Designing a nanobody against a Paracoccus HTH domain protein

The site on this helix-turn-helix (HTH) domain-containing protein from Paracoccus mixes methionines and leucines with arginines and aspartates, across helices and loops. A binder has to cover the greasy side chains without burying the nearby charges unpaired. Structures and binding outcomes here were all computed, not measured, and may be mistaken.

Target: MPYEPNGPGWKRGATSADAAAKIAPRAETLRQMALDALRAAGEPMTADEIAARLRMDRLSIRPRISELKSAGRVVDSGQRGKTQAGKNAVRWRIAGAGGANHG

Starting nanobody: QVQLVESGGGLVQPGGSLRLSCAASGFTFSDYLSSWVRQAPGEGFEWVSSINRYGDTFDGDSAKGRFTTSRDDAKNTLYLQMSNLQPEDTGVYYCATMDDTPSGPDLDSWGQGTQVTVSS

Folding the sequences together gives this model.
């Protein structure tokens, strides 16, 4: 991984954390993939629905959704879905006017 | 020893095309999530696209409709076919691989990058 101690981090939307610098490419890639899945679906999804769409481990995706929520990049859509285990969960949508759903 | 070597960069005019390659040794691409990431001068890294171990591709906003990511498992090589290139696509392009499991070790491998320059 190219490392620049005083250089810029990730473009657009990256969460900054020194402890996560070595993890940032993985976590940031997964966050961007999750946002892409929401854009491609054109509808809100739970974290587990996003993971299923990506065909990735739900335990890899759930923390990324929490990080995106904390950063204000996704918000509760008001819709509900189910976790893999069948429990109620928030369906997330991309935040802001530029992130409005199409459906 | 894990190694990623990008190639195929160069100077092109706006609207042009390039195909980037990333040859891997020391591991098998189809066991991992693989990504193209780019960095323009003075800017942060930008996710371009990814391909998971099943071959599904995921494109960032900059890639949609213009770039195609693929993997040749027989050659253990990742590709980025770029078309309709514009000056804002100028930068160093890196391929990277990572484990997609929460408990596995991160295979945090990046190549040295290949320069793409788009100028009129």
């Amino acid at each position: 991984m190219p490392y620049e101690p005083n250089g810029p981090g990730w473009k657009r939307g990256a969460t900054s954390a020194d402890a996560a610098a070595k993890i940032a490419p993985r976590a940031e890639t997964l966050r961007q993939m999750a946002l892409d899945a929401l854009r491609a679906a054109g509808e809100p999804m739970t974290a587990d629905e996003i993971a299923a769409r990506l065909r990735m481990d739900r335990l890899s995706i759930r923390p990324r959704i929490s990080e995106l929520k904390s950063a204000g990049r996704v918000v509760d859509s008001g819709q509900r879905g189910k976790t893999q285990a069948g429990k109620n969960a928030v369906r997330w949508r991309i935040a802001g006017a530029g992130g409005a759903n199409h459906g | 020893q894990v190694q990623l070597v990008e190639s195929g960069g160069g100077l092109v005019q706006p609207g042009g095309s390039l195909r980037l390659s990333c040859a891997a040794s020391g591991f098998t691409f189809s066991d991992y999530l693989s990504s193209w990431v780019r960095q323009a001068p003075g800017e942060g890294f930008e996710w371009v696209s990814s391909i998971n171990r099943y071959g599904d591709t995921f494109d960032g906003d900059s890639a949609k409709g213009r770039f195609t990511t693929s993997r040749d498992d027989a050659k253990n090589t990742l590709y980025l076919q770029m078309s309709n290139l514009q000056p804002e696509d100028t930068g160093v392009y890196y391929c990277a691989t990572m484990d997609d499991t929460p408990s596995g070790p991160d295979l945090d491998s990046w190549g040295q990058g290949t320069q793409v320059t788009v100028s009129s």

Numbering runs sequentially along each chain, without an antibody scheme. Every mutation was made in the nanobody, on the best design so far, called the parent.

The D59H mutant, set against the starting design, was predicted to be a stronger binder. Both side chains at this CDR2 position only grazed target D36. Removing a negative charge near that aspartate may have helped, though no new contact appeared. D59H was carried forward.

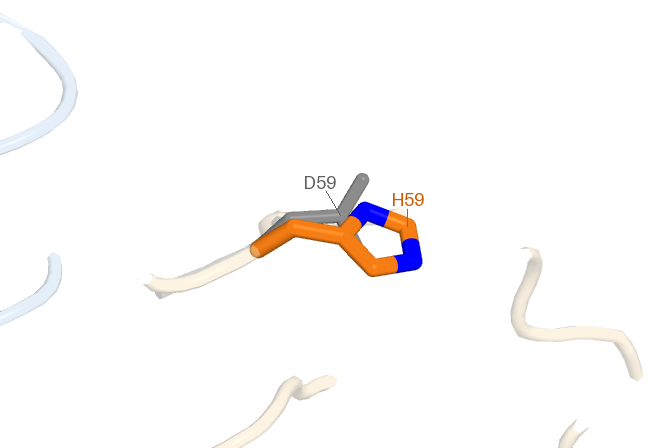
D59H, with no target residue near enough to draw; close-ups show old side chains in gray, new ones in orange and target residues in blue. Only one of the repeated predictions is pictured each time, with dashes for its possible hydrogen bonds; the text counts only contacts that most of the models share.

Applied to the parent, D99A strongly disfavored predicted binding. The CDR3 aspartate had only brushed target R26, and the mutant could not be placed reliably. So light a contact hardly explained the loss; an effect on loop shape was possible.

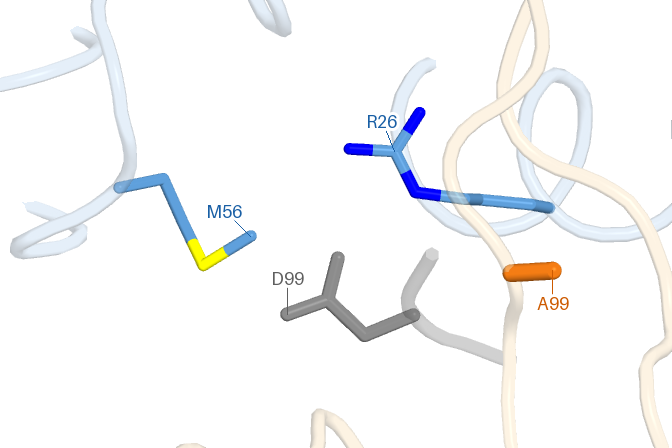
D99A laid onto the parent's pose, with target R26 and M56.

Adding R53Q was expected to make binding much weaker. This CDR2 arginine had no steady contact with the target, yet without it no dependable binding mode emerged. The contacts offered no explanation.

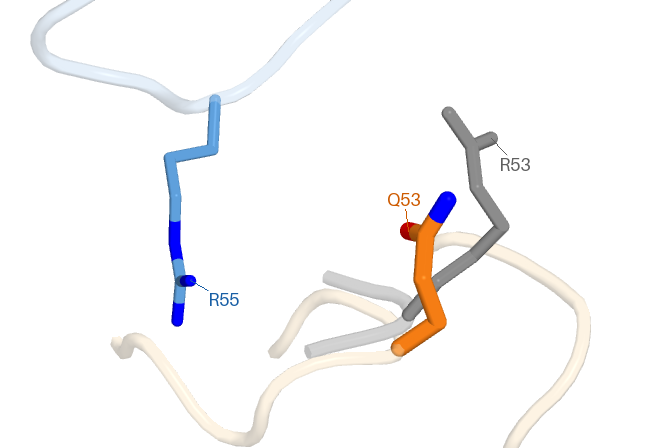
R53Q laid onto the parent's pose, with target R55.

The D56E mutant was modelled as a weaker binder than the parent. In CDR2, glutamate kept the aspartate's salt bridge to target R55 and added packing against it, but the nanobody shifted. The longer side chain may have fitted this pairing only at a cost elsewhere.

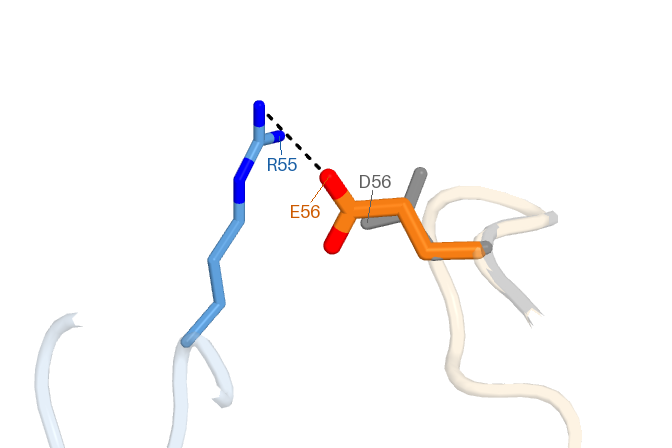
D56E and target R55, with the parent laid onto the new pose.

Together, F58W, D99E and D108G strongly disfavored binding in the prediction. F58 in CDR2 had rested on target M33 and L54, while D99 and D108 in CDR3 had lightly touched target R26 and P25, respectively. The mutant had no trustworthy pose, and the larger ring, longer acid and flexible glycine could not be judged separately.

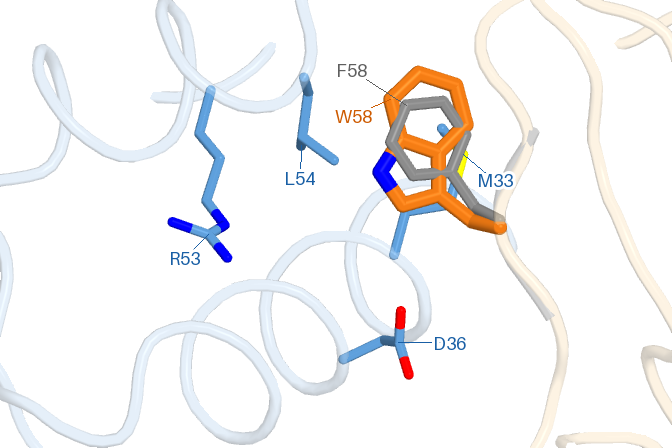
F58W laid onto the parent's pose, with target M33, D36, R53 and L54.

Adding L33F, M98D and D100Q was predicted to weaken binding greatly. L33 in CDR1 had packed against target M33; in CDR3, M98 had covered target P25 and R26, and D100 had skimmed that arginine. The docking became uncertain. Putting a charge in place of methionine's packing was a plausible cause, but the other mutations could have contributed.

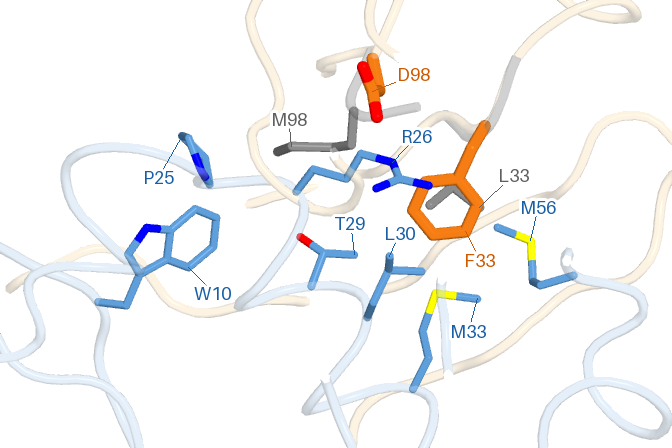
L33F and M98D laid onto the parent's pose, with target residues including P25, R26, T29 and M33.

The mutant combining Y54L, F58H and D99E was computed to be a far weaker binder, with no reliable pose. In the parent, Y54 in CDR2 had lain against target R55, F58 against target M33 and L54, and D99 at the edge of target R26. Polar histidine may have suited the greasy patch poorly, although D99E, now in a second unplaceable mutant, was also suspect.

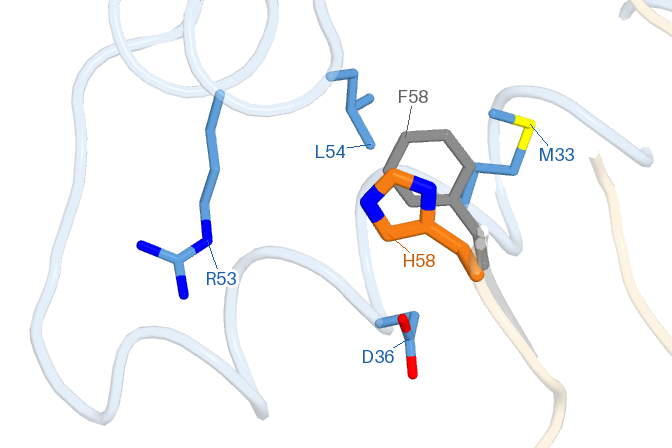
F58H laid onto the parent's pose, with target M33, D36, R53 and L54.

Applied alone, S50D heavily disfavored modelled binding. The small CDR2 serine had sat against target M33, and the aspartate version found no convincing placement. A carboxylate there would probably lose its water without gaining a partner in the methionine.

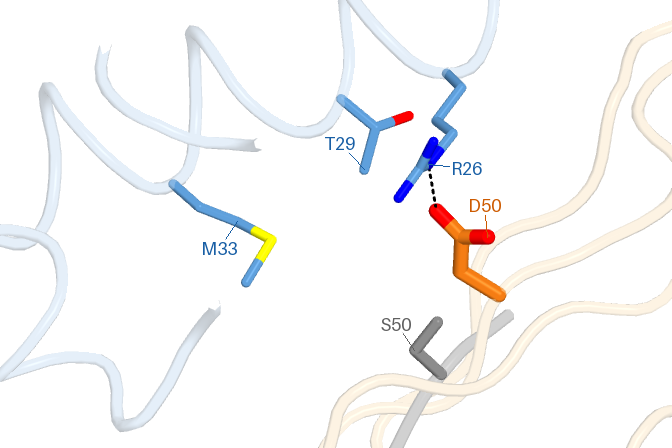
S50D with target R26, T29 and M33.

Adding D56E, F58W and H59F was expected to make binding weaker. E56 again paired with and packed against target R55. W58 kept target M33 and L54 and also reached target D36, A37 and R53, while F59 gained a backbone hydrogen bond to that D36. The broader contact did not pay off, and D56E, already unfavorable alone, may have been the reason.

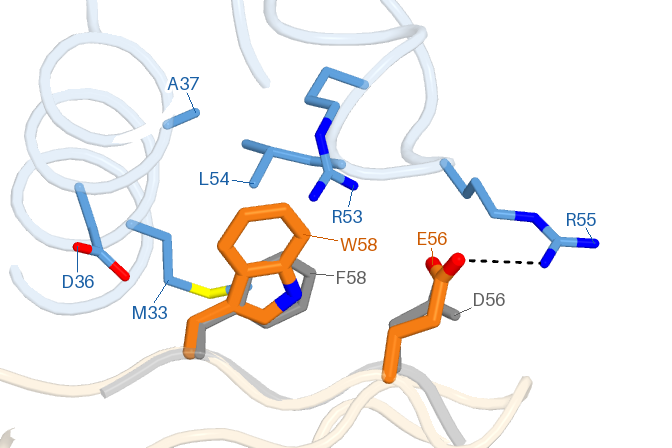
F58W and D56E with target M33, D36, A37, R53, L54 and R55.

The mutant carrying H59D, D99G and S103R was predicted to bind about as well as the parent, which was retained. Position 59 still grazed target D36, and position 103 in CDR3 still had no steady contact. G99 hydrogen-bonded to target R26 through its backbone, so that bond needed no acidic side chain. Glycine may allow a loop shape that alanine does not, though gains and losses could have cancelled here.

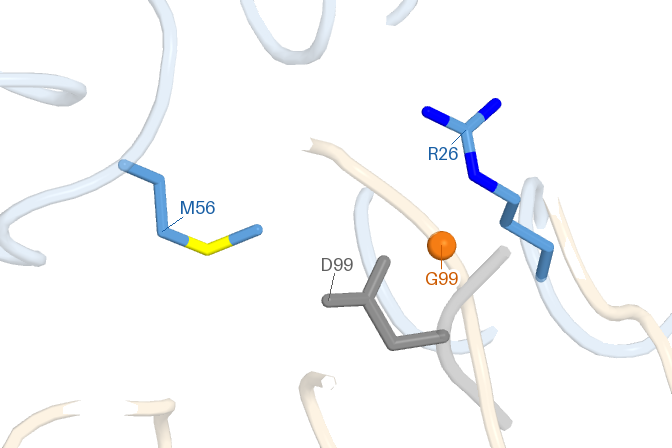
D99G with target R26 and M56.

Applied to the parent, Y54R strongly disfavored computed binding. The tyrosine had packed against target R55, and the mutant could not be docked with confidence. Repulsion between the two arginines was a likely cause.

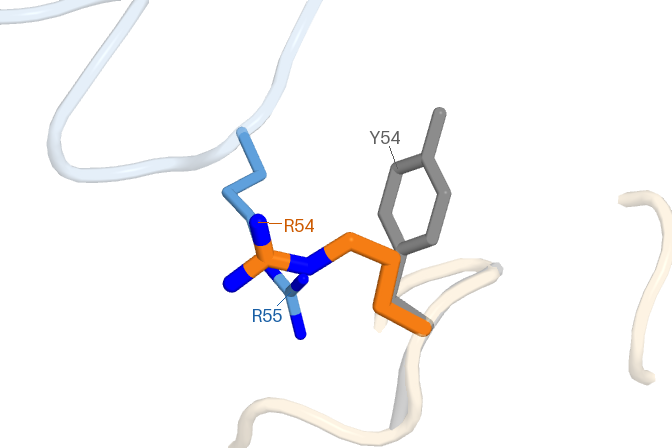
Y54R laid onto the parent's pose, with target R55.

Adding D100L was predicted to make binding far weaker. The aspartate had made only slight contact with target R26, yet the leucine mutant had no dependable pose. This suggested that the carboxylate mattered more than its contacts in this parent showed.

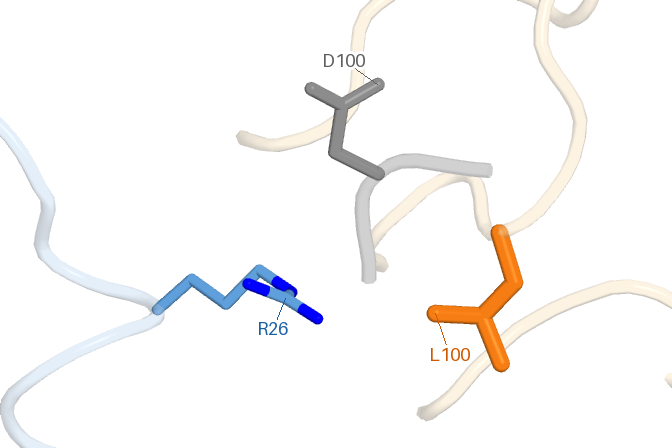
D100L laid onto the parent's pose, with target R26.

The mutant with Y54L, M98F and T101P was modelled as a stronger binder than the parent. L54 kept the packing against target R55. F98 covered target T29 as well as P25 and R26, and P101 met target D57, where the CDR3 threonine had held no steady contact. The nanobody's L33 also gained target L30, and its P102 gained target R26. A broad ring and a stiffer loop may have seated CDR3 better, but no mutation could be credited alone. All three were carried forward.

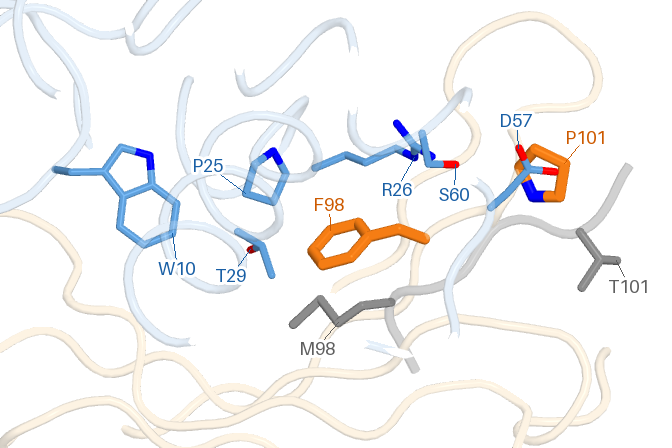
M98F and T101P with target W10, P25, R26, T29, D57 and S60.

Applied to this new parent, D100Y disfavored predicted binding. D100 now packed against target M56 and hydrogen-bonded to target S60; tyrosine kept only the packing. Also lost were the contacts of P101 with target D57 and P102 with target R26, and the salt bridge from framework E46 to target K11. The bulky ring probably unsettled the loop.

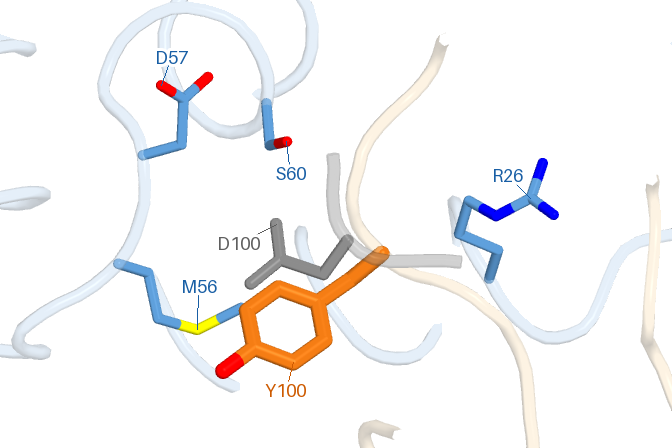
D100Y with target R26, M56, D57 and S60.

Adding F29I was expected to make binding tighter. Neither side chain at this CDR1 position steadily touched the target, and the contacts from L33 to target L30 and from P102 to target R26 disappeared. The contacts did not explain the gain, which may have come from packing inside the nanobody. F29I was carried forward.

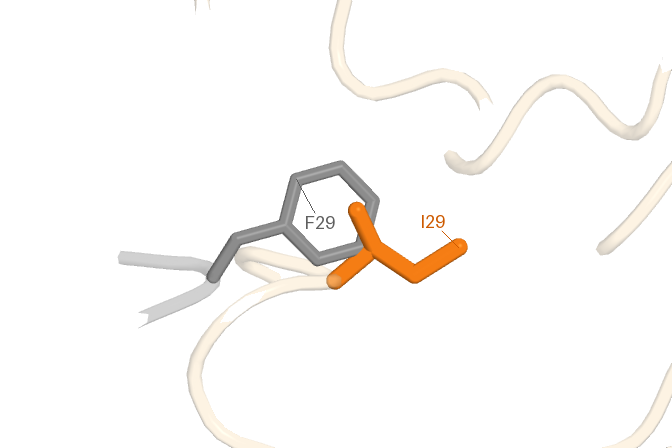
F29I, with no target residue near enough to draw.

The D100N mutant, set against the parent, was predicted to be a weaker binder. D100 had packed against target M56 and D57 and hydrogen-bonded to the D57 backbone and to target S60. Asparagine merely brushed target R26, and the pose moved. The nanobody's D106 gained a salt bridge to that arginine and its W110 reached target K22, but D99 lost its backbone bond to target R26 and P102 left target S60. Since the amide is nearly the same size, the charged hydrogen-bond acceptor seemed to be what counted.

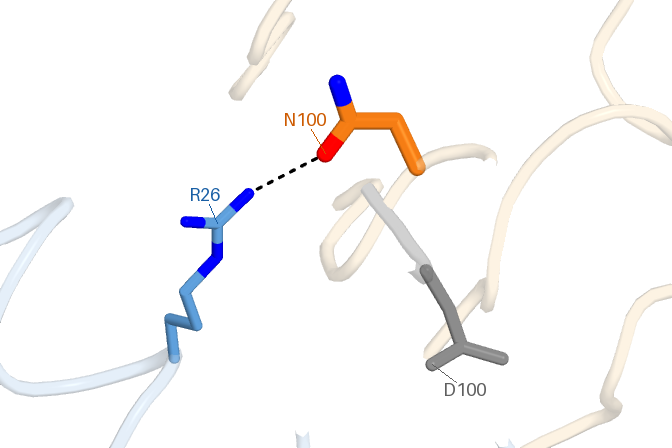
D100N and target R26, with the parent laid onto the new pose.

The best design carried F29I, Y54L, D59H, M98F and T101P. It was predicted to bind far better than the start, with moderate confidence in the modelled interface.

Final nanobody: QVQLVESGGGLVQPGGSLRLSCAASGFTISDYLSSWVRQAPGEGFEWVSSINRLGDTFHGDSAKGRFTTSRDDAKNTLYLQMSNLQPEDTGVYYCATFDDPPSGPDLDSWGQGTQVTVSS

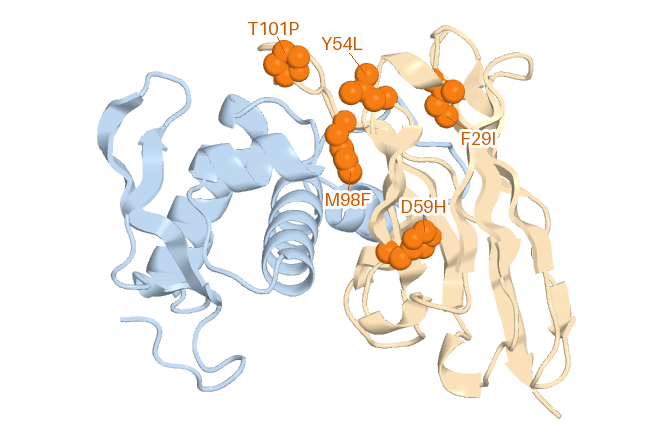
The final complex, with the target pale blue, the nanobody pale orange and the side chains changed from the start as orange spheres.

For this target, the predictions favored uncharged cover over M33, supplied by the nanobody's L33, W47, a small S50 and an aromatic F58. Around the target's R55, they favored a short acid at nanobody position 56 and a neutral packing residue at 54, with N52 bonding to the backbone of target L54. Framework D61 and K64 paired with target R39 and D36, although each also lay near a like charge, and neither was varied.

In CDR3, the predictions favored a hydrophobic residue at 98 over target P25, R26 and T29, a backbone bond from 99 to target R26, and prolines at 101 and 102 along target D57, L59 and S60. The clearest preference was for aspartate at 100, where leucine, tyrosine and asparagine each lowered predicted binding. The models also argued against an acid at nanobody position 50, arginine at 54, glutamate at 56 and alanine at 99. Nanobody positions with no steady contact still mattered, with arginine favored over glutamine at 53 and isoleucine over phenylalanine at 29.